The surface this nanobody covers, on a cystatin domain-containing protein from Giardia intestinalis, is a patch of valine, leucine and aromatic side chains, with charged and polar groups on the neighbouring loops and helix.

The target sequence is: MLVGGWTELAPADINGKVREAAAAKIAEEVSGATIAEVIKASSQVVRGVNTMLLTRLSTGAHYIVVVWFDLKNYVVTTLKEYTGSLASFTWPIRE

The starting nanobody is: QVKLEESGGGSVQTGGSLRLTCAASGRTSRIKIVGWFRQAPGKEREFVSGIQWSDGYTGYADSVKGRFTISRDNAKNTVDLQMNSLKPEDTAIYYCAAIARGVRPRPDNFFGYWGQGTQVTVSS

Predicted starting complex, target first:
């Protein structure tokens, strides 16, 4: 269940520039890793658009990525490893 | 359903000004963000400016910042784009677009509703 005005997205509906920004930040921060799969995605319209992704990397690790389109740029505002079970995954509540 | 209609396009000389208006109708209470895009012949459509419906937070592409001003009138359900100091490179079809609650975003864009476009031509 989504909270805070978040709406779930099918991975096929993810904005291409969001994907590019997430991939670039991951490659920069995670030793040149790539995104192997976007497992879940959601978006929120708050002063632009936030997109939250649960990704699996080429290394096998899972990361939560938030990309903010601030009505100009696509900015990664969160890059956090997720080490929990995918079966019990729930979207983190924004603080 | 949200319907968007652009007006105010036309021809001006370099250095001139135009004001575009986007009139929204239908289920306008669902509108969250309105933006302007443009497409010149042979080029990809590009974001120009956007405005948050609720509080007026705005954004601008670098190429227009300082020259264009976006504004909204929630009572009239309109969004205007004041375009000053126009250049030949601003020549394009300008589209109004909206992000609204309950519409799935398209893979290439967050905006689910689009107007028909209005031509802006800036002559040297």
């Amino acid at each position: 269940m989504l909270v805070g005005g978040w709406t779930e997205l099918a991975p096929a509906d993810i904005n291409g520039k969001v994907r590019e920004a997430a991939a670039a930040k991951i490659a920069e921060e995670v030793s040149g890793a790539t995104i192997a799969e976007v497992i879940k995605a959601s978006s929120q319209v708050v002063r632009g658009v936030n997109t939250m992704l649960l990704t699996r990397l080429s290394t096998g690790a899972h990361y939560i990525v938030v990309v903010w389109f601030d009505l100009k740029n696509y900015v990664v505002t969160t890059l956090k490893e997720y080490t929990g079970s995918l079966a019990s995954f729930t979207w983190p509540i924004r603080e | 359903q949200v319907k968007l209609e652009e007006s105010g396009g036309g021809s001006v000389q370099t250095g001139g000004s135009l004001r575009l208006t986007c009139a929204a109708s239908g289920r306008t209470s669902r509108i969250k963000i309105v933006g302007w895009f443009r497409q010149a012949p042979g080029k990809e459509r590009e974001f120009v400016s956007g405005i948050q419906w609720s509080d007026g937070y705005t954004g601008y592409a670098d190429s227009v910042k300082g020259r264009f001003t976006i504004s909204r009138d929630n009572a009239k359900n309109t969004v205007d784009l004041q375009m000053n100091s126009l250049k030949p490179e601003d020549t394009a079809i300008y589209y109004c677009a909206a992000i609204a609650r309950g519409v799935r975003p398209r893979p290439d864009n967050f905006f689910g509703y689009w107007g028909q476009g209005t031509q802006v031509t800036v002559s040297s």

Numbering runs sequentially along each chain, without an antibody scheme. Every structure and every effect on binding described here is computed, not measured.

At the start, the binder's CDR1, CDR2 and nearby framework meet target residues V45 to G48 and F69 to K72. CDR3 reaches the target stretch from L9 to V18 and sets its F110 among hydrophobic side chains. Each mutant is compared with the reference, the best design so far.

What happens with Y57->N in CDR2? The swap is predicted to impair binding. Tyrosine lies against target R47 and L71 and hydrogen-bonds to the backbone of target D70, whereas the mutant cannot be placed reliably. Asparagine is probably too short to do both jobs.

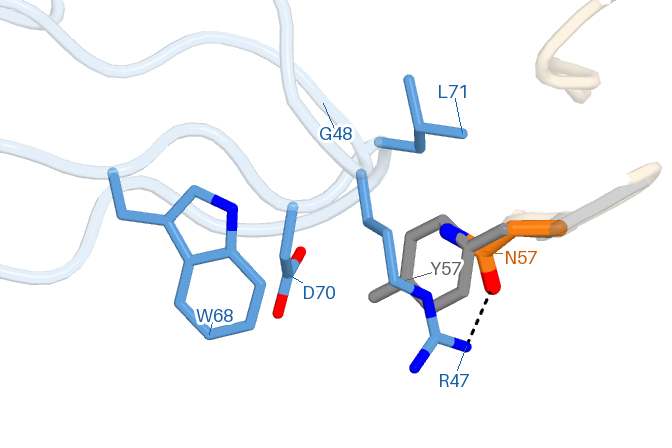
Y57->N near target R47, D70 and L71, with the old side chain gray, the new one orange and target residues blue. Dashes in these pictures mark polar contacts in a single prediction; only those that persist from model to model count as bonds in the text.

How does G59->K, also in CDR2, fare? Predicted binding is essentially unchanged, and glycine stays. Where glycine only grazes target L71, lysine rests on target L71 and K72 and forms a salt bridge with D70. Binder F47 and F111 gain packing too, but Y57 loses its hydrogen bond, so gains and losses may cancel.

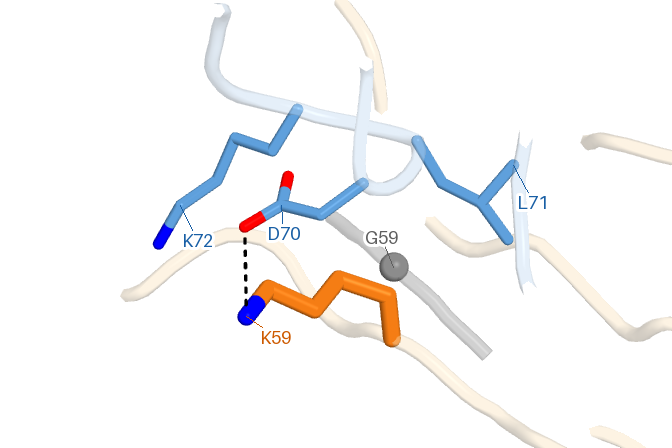
G59->K beside target D70, L71 and K72.

What does Q52->M do in CDR2? This mutant outperforms the reference in silico and takes its place. Glutamine's hydrogen bonds to the backbone of target R47 and G48 give way to methionine packing against target V46. A flexible nonpolar chain may suit this loop because it covers the valine without the cost of stripping water from an amide.

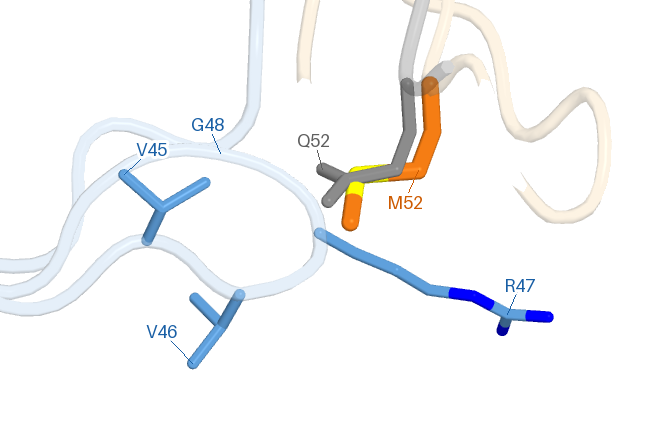
Q52->M with target V45, V46, R47 and G48.

Does I33->V in CDR1 make a difference? It gives a poorer predicted binder. Isoleucine fits against target V45, G48 and L71, while valine, one carbon smaller, hardly reaches V45 and L71. Binder M52 picks up contact with target R47, apparently too little to offset the looser fit.

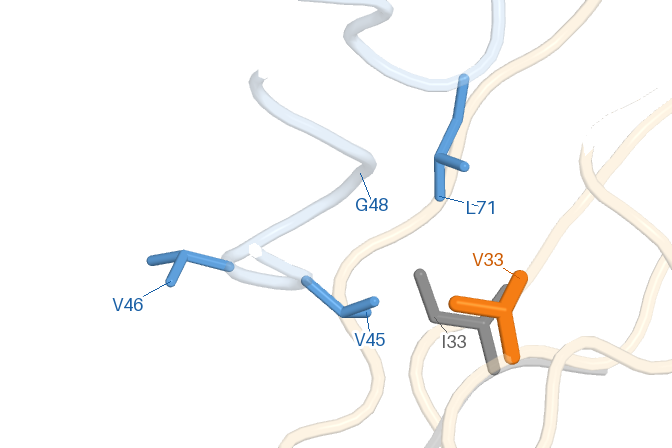
I33->V among target V45, G48 and L71.

What follows from D55->Y in CDR2? The mutant underperforms badly in silico. Aspartate forms a salt bridge with target R47, and with tyrosine there the binder has no dependable modelled position. The negative charge is probably what is missed, though the ring's bulk may also matter.

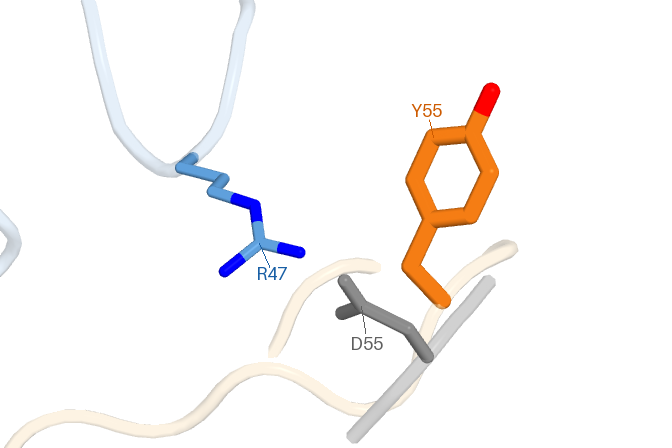
D55->Y next to target R47.

And P107->F, over in CDR3? It is predicted to improve binding and joins M52 in the reference. Although proline touches target D13 and G16 in the starting design, it has no stable contact by this stage, and neither does phenylalanine. Binder D108, however, gains a hydrogen bond to the backbone of target G16, suggesting that the swap acts through the loop's shape.

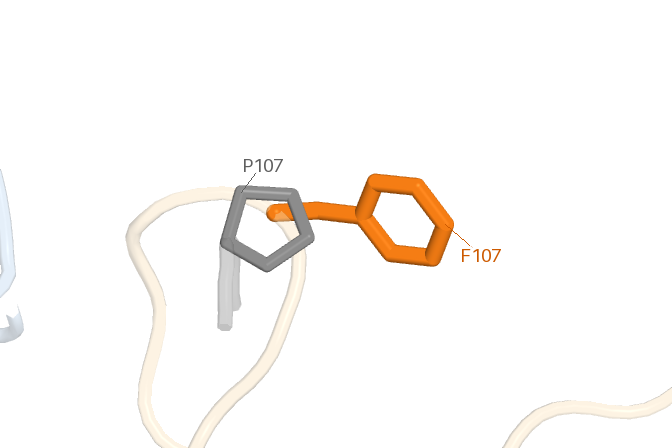
P107->F, with no target residue near enough to draw.

How does the design respond to G50->H in CDR2? It becomes a far poorer predicted binder. Glycine lies just within reach of target L71, and the histidine mutant yields no trustworthy arrangement of the complex. There may simply be no room for a ring here.

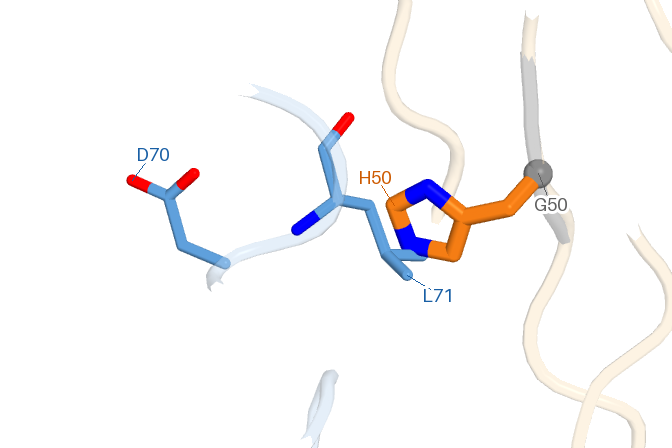
G50->H laid onto the earlier design's pose, near target D70 and L71.

What comes of N109->S in CDR3? The mutant outperforms the reference by a wide margin in silico, and serine is carried forward. Asparagine brushes target N15, and serine brushes both D13 and N15. Binder R104 stops packing against target D13, and binder F110 against target N15. These contacts do not explain so large a gain, though a small polar side chain might help the loop settle.

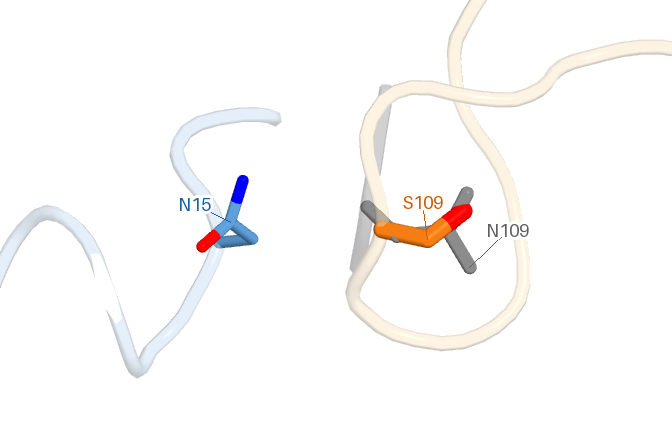
N109->S beside target N15.

Where does Y57->R in CDR2 lead? It is predicted to impair binding severely. Arginine still lies against target R47, now placing positive charge beside positive charge, and lacks tyrosine's contacts with target L71 and D70. The salt bridge from binder D55 disappears, as does the packing of M52 on target V46. Together with the asparagine result, this suggests that the site favors an uncharged ring spanning both target loops.

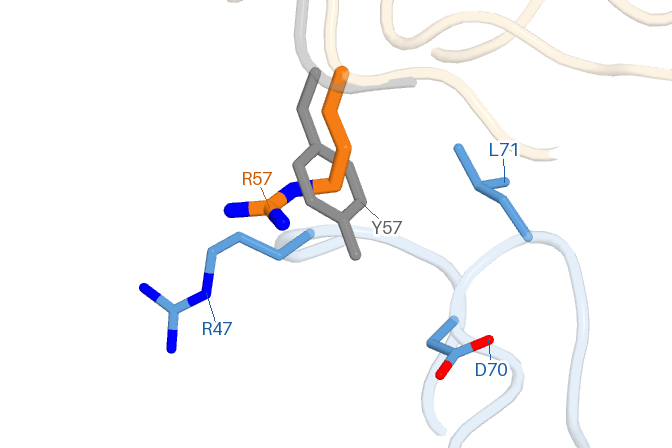
Y57->R with target R47, D70 and L71.

What about G59->V in CDR2? This is a much poorer predicted binder. Valine turns glycine's faint touch on target L71 into packing against L71 and K72, and other contacts appear. Yet binder F47 leaves target F69, binder M52 leaves target V46, and Y57 loses its hydrogen bond. Lysine is tolerated in an earlier reference despite losing that same bond, so the trouble may be valine's branching close to the backbone more than its size.

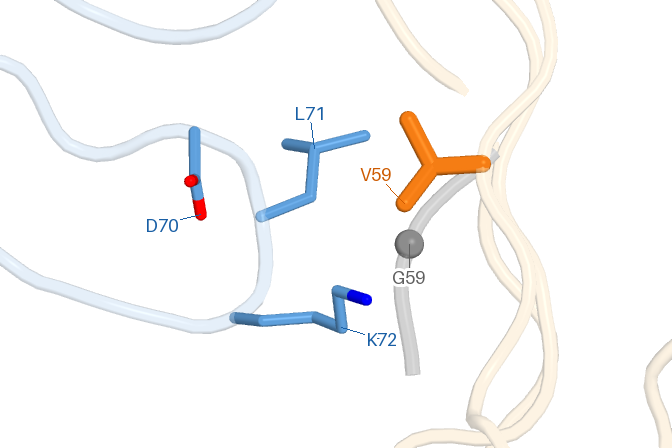
G59->V near target D70, L71 and K72.

How does P105->N in CDR3 compare? It underperforms in silico. Proline rests on target L9 and D13. Asparagine gives up L9, lies along target D13, I14 and N15, and hydrogen-bonds to the I14 backbone. The new polar contacts seem not to repay the loss of proline's nonpolar packing or its rigidity.

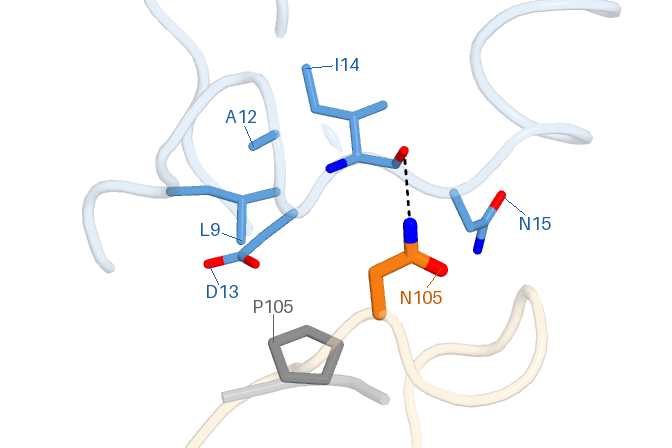
P105->N among target L9, D13, I14 and N15.

What is the effect of M52->V in CDR2? The swap is predicted to impair binding. In the current reference, methionine covers target V46 and R47. Valine keeps only R47, and binder Y57 loses its bond to the target D70 backbone. Being nonpolar appears insufficient here without methionine's reach.

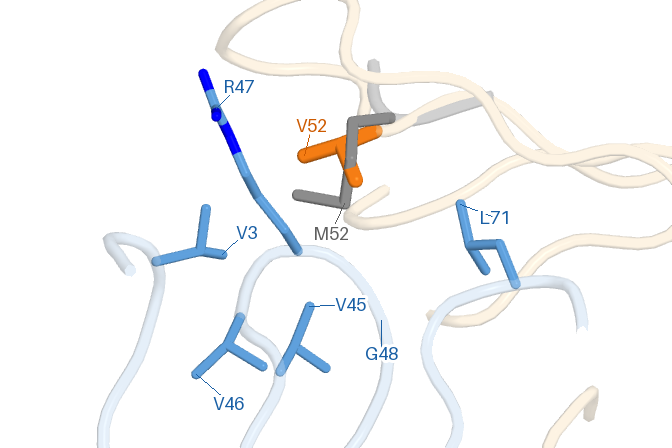
M52->V with target V45, V46, R47, G48 and L71.

How does R104->S in CDR3 turn out? The result is a far poorer predicted binder. In the reference, arginine makes a salt bridge with target D13, which serine scarcely reaches. Binder D108 also loses its packing on target N15. The charge pair probably helps hold CDR3 against this edge of the site.

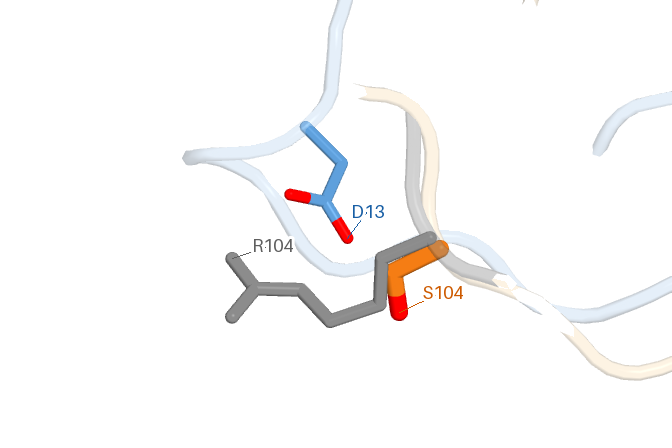
R104->S beside target D13.

And R104->Y at the same position? It underperforms heavily in silico. Tyrosine finds target L9 but cannot replace the salt bridge, and binder P105 and D108 slip from target D13 and N15, respectively. With both a small and a large neutral residue faring poorly, arginine's long, positively charged side chain looks important.

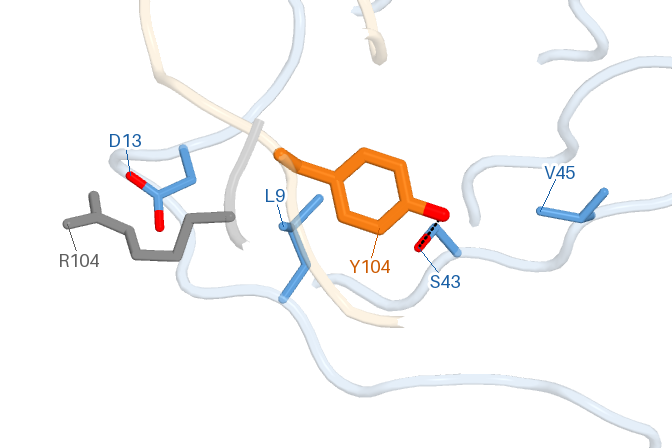
R104->Y near target L9, D13, S43 and V45.

What does D108->T bring to CDR3? It is predicted to impair binding. Aspartate lies against target N15 and hydrogen-bonds to the G16 backbone, while threonine offers a backbone hydrogen bond to target N15 instead. Losing the link to G16, which appears alongside the earlier P107->F swap, is a plausible cause.

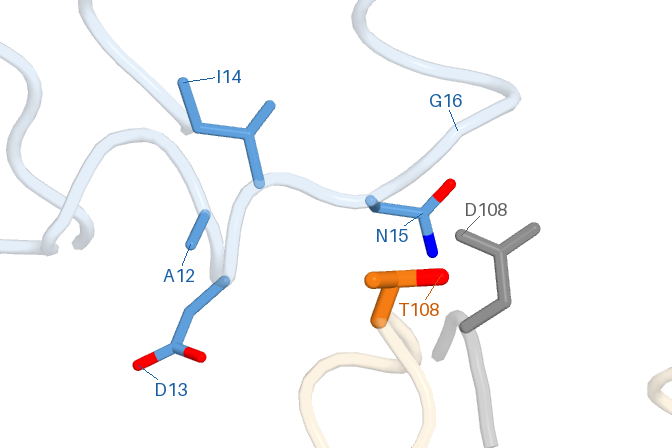
D108->T along target D13, I14, N15 and G16.

Does S109->A in CDR3 change anything? It makes a much poorer predicted binder. Serine's light touch on target D13 and N15 shrinks to N15 alone, binder P105 loses target D13, and binder F110 returns to target N15. Such modest shifts leave the size of the drop unexplained. Since serine beats both asparagine and alanine, the loop may need its small size and its hydroxyl together.

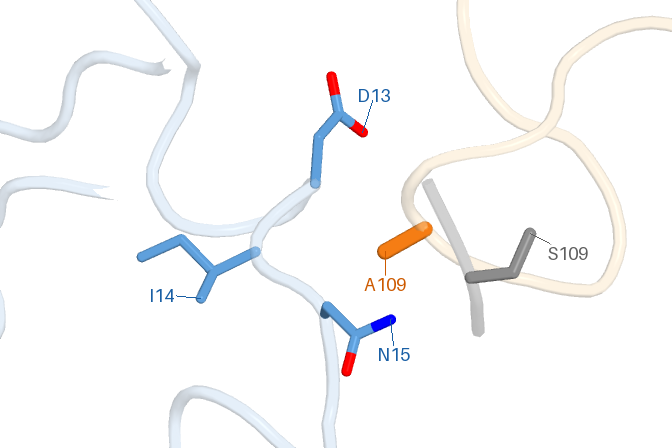
S109->A beside target D13, I14 and N15.

The best design overall carries Q52->M, P107->F and N109->S. It is a far better predicted binder than the starting nanobody, and its interface is modelled with confidence.

Its sequence is: QVKLEESGGGSVQTGGSLRLTCAASGRTSRIKIVGWFRQAPGKEREFVSGIMWSDGYTGYADSVKGRFTISRDNAKNTVDLQMNSLKPEDTAIYYCAAIARGVRPRFDSFFGYWGQGTQVTVSS

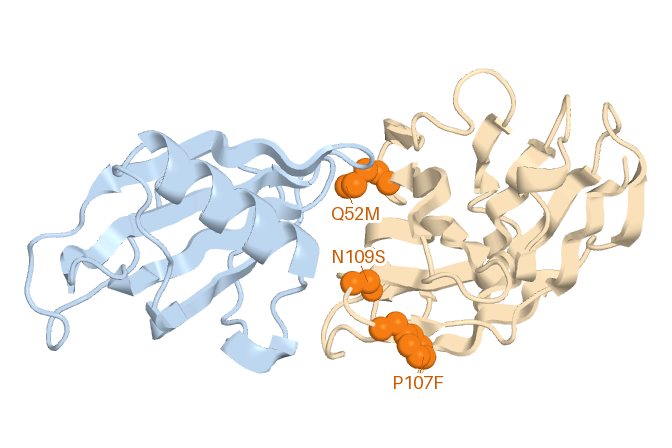
The whole final complex, with the target pale blue, the binder pale orange and the side chains that differ from the start as orange spheres.

What, then, does this target want from a binder? Around target V45 to G48 and L71, the predictions favor side chains long enough to pack closely: isoleucine at binder position 33, methionine at 52 and tyrosine at 57. They also favor opposite charges at separate parts of the site, with binder D55 facing target R47 and binder R104 facing target D13. Binder K32, F47, Y60, D62 and F110 contribute to the modelled interface as well, though no swap tests them.

In CDR3, the predictions favor proline at 105 against target L9, aspartate at 108 by target N15 and G16, and phenylalanine at 107 and serine at 109, which probably act by shaping the loop. They disfavor shortening the packing residues, removing either tested charge pair, putting a positive charge at 57, or replacing glycine with histidine at 50 or valine at 59. Added contacts alone are a poor guide, because several mutants gain them while giving up others and are predicted to bind no better, or worse.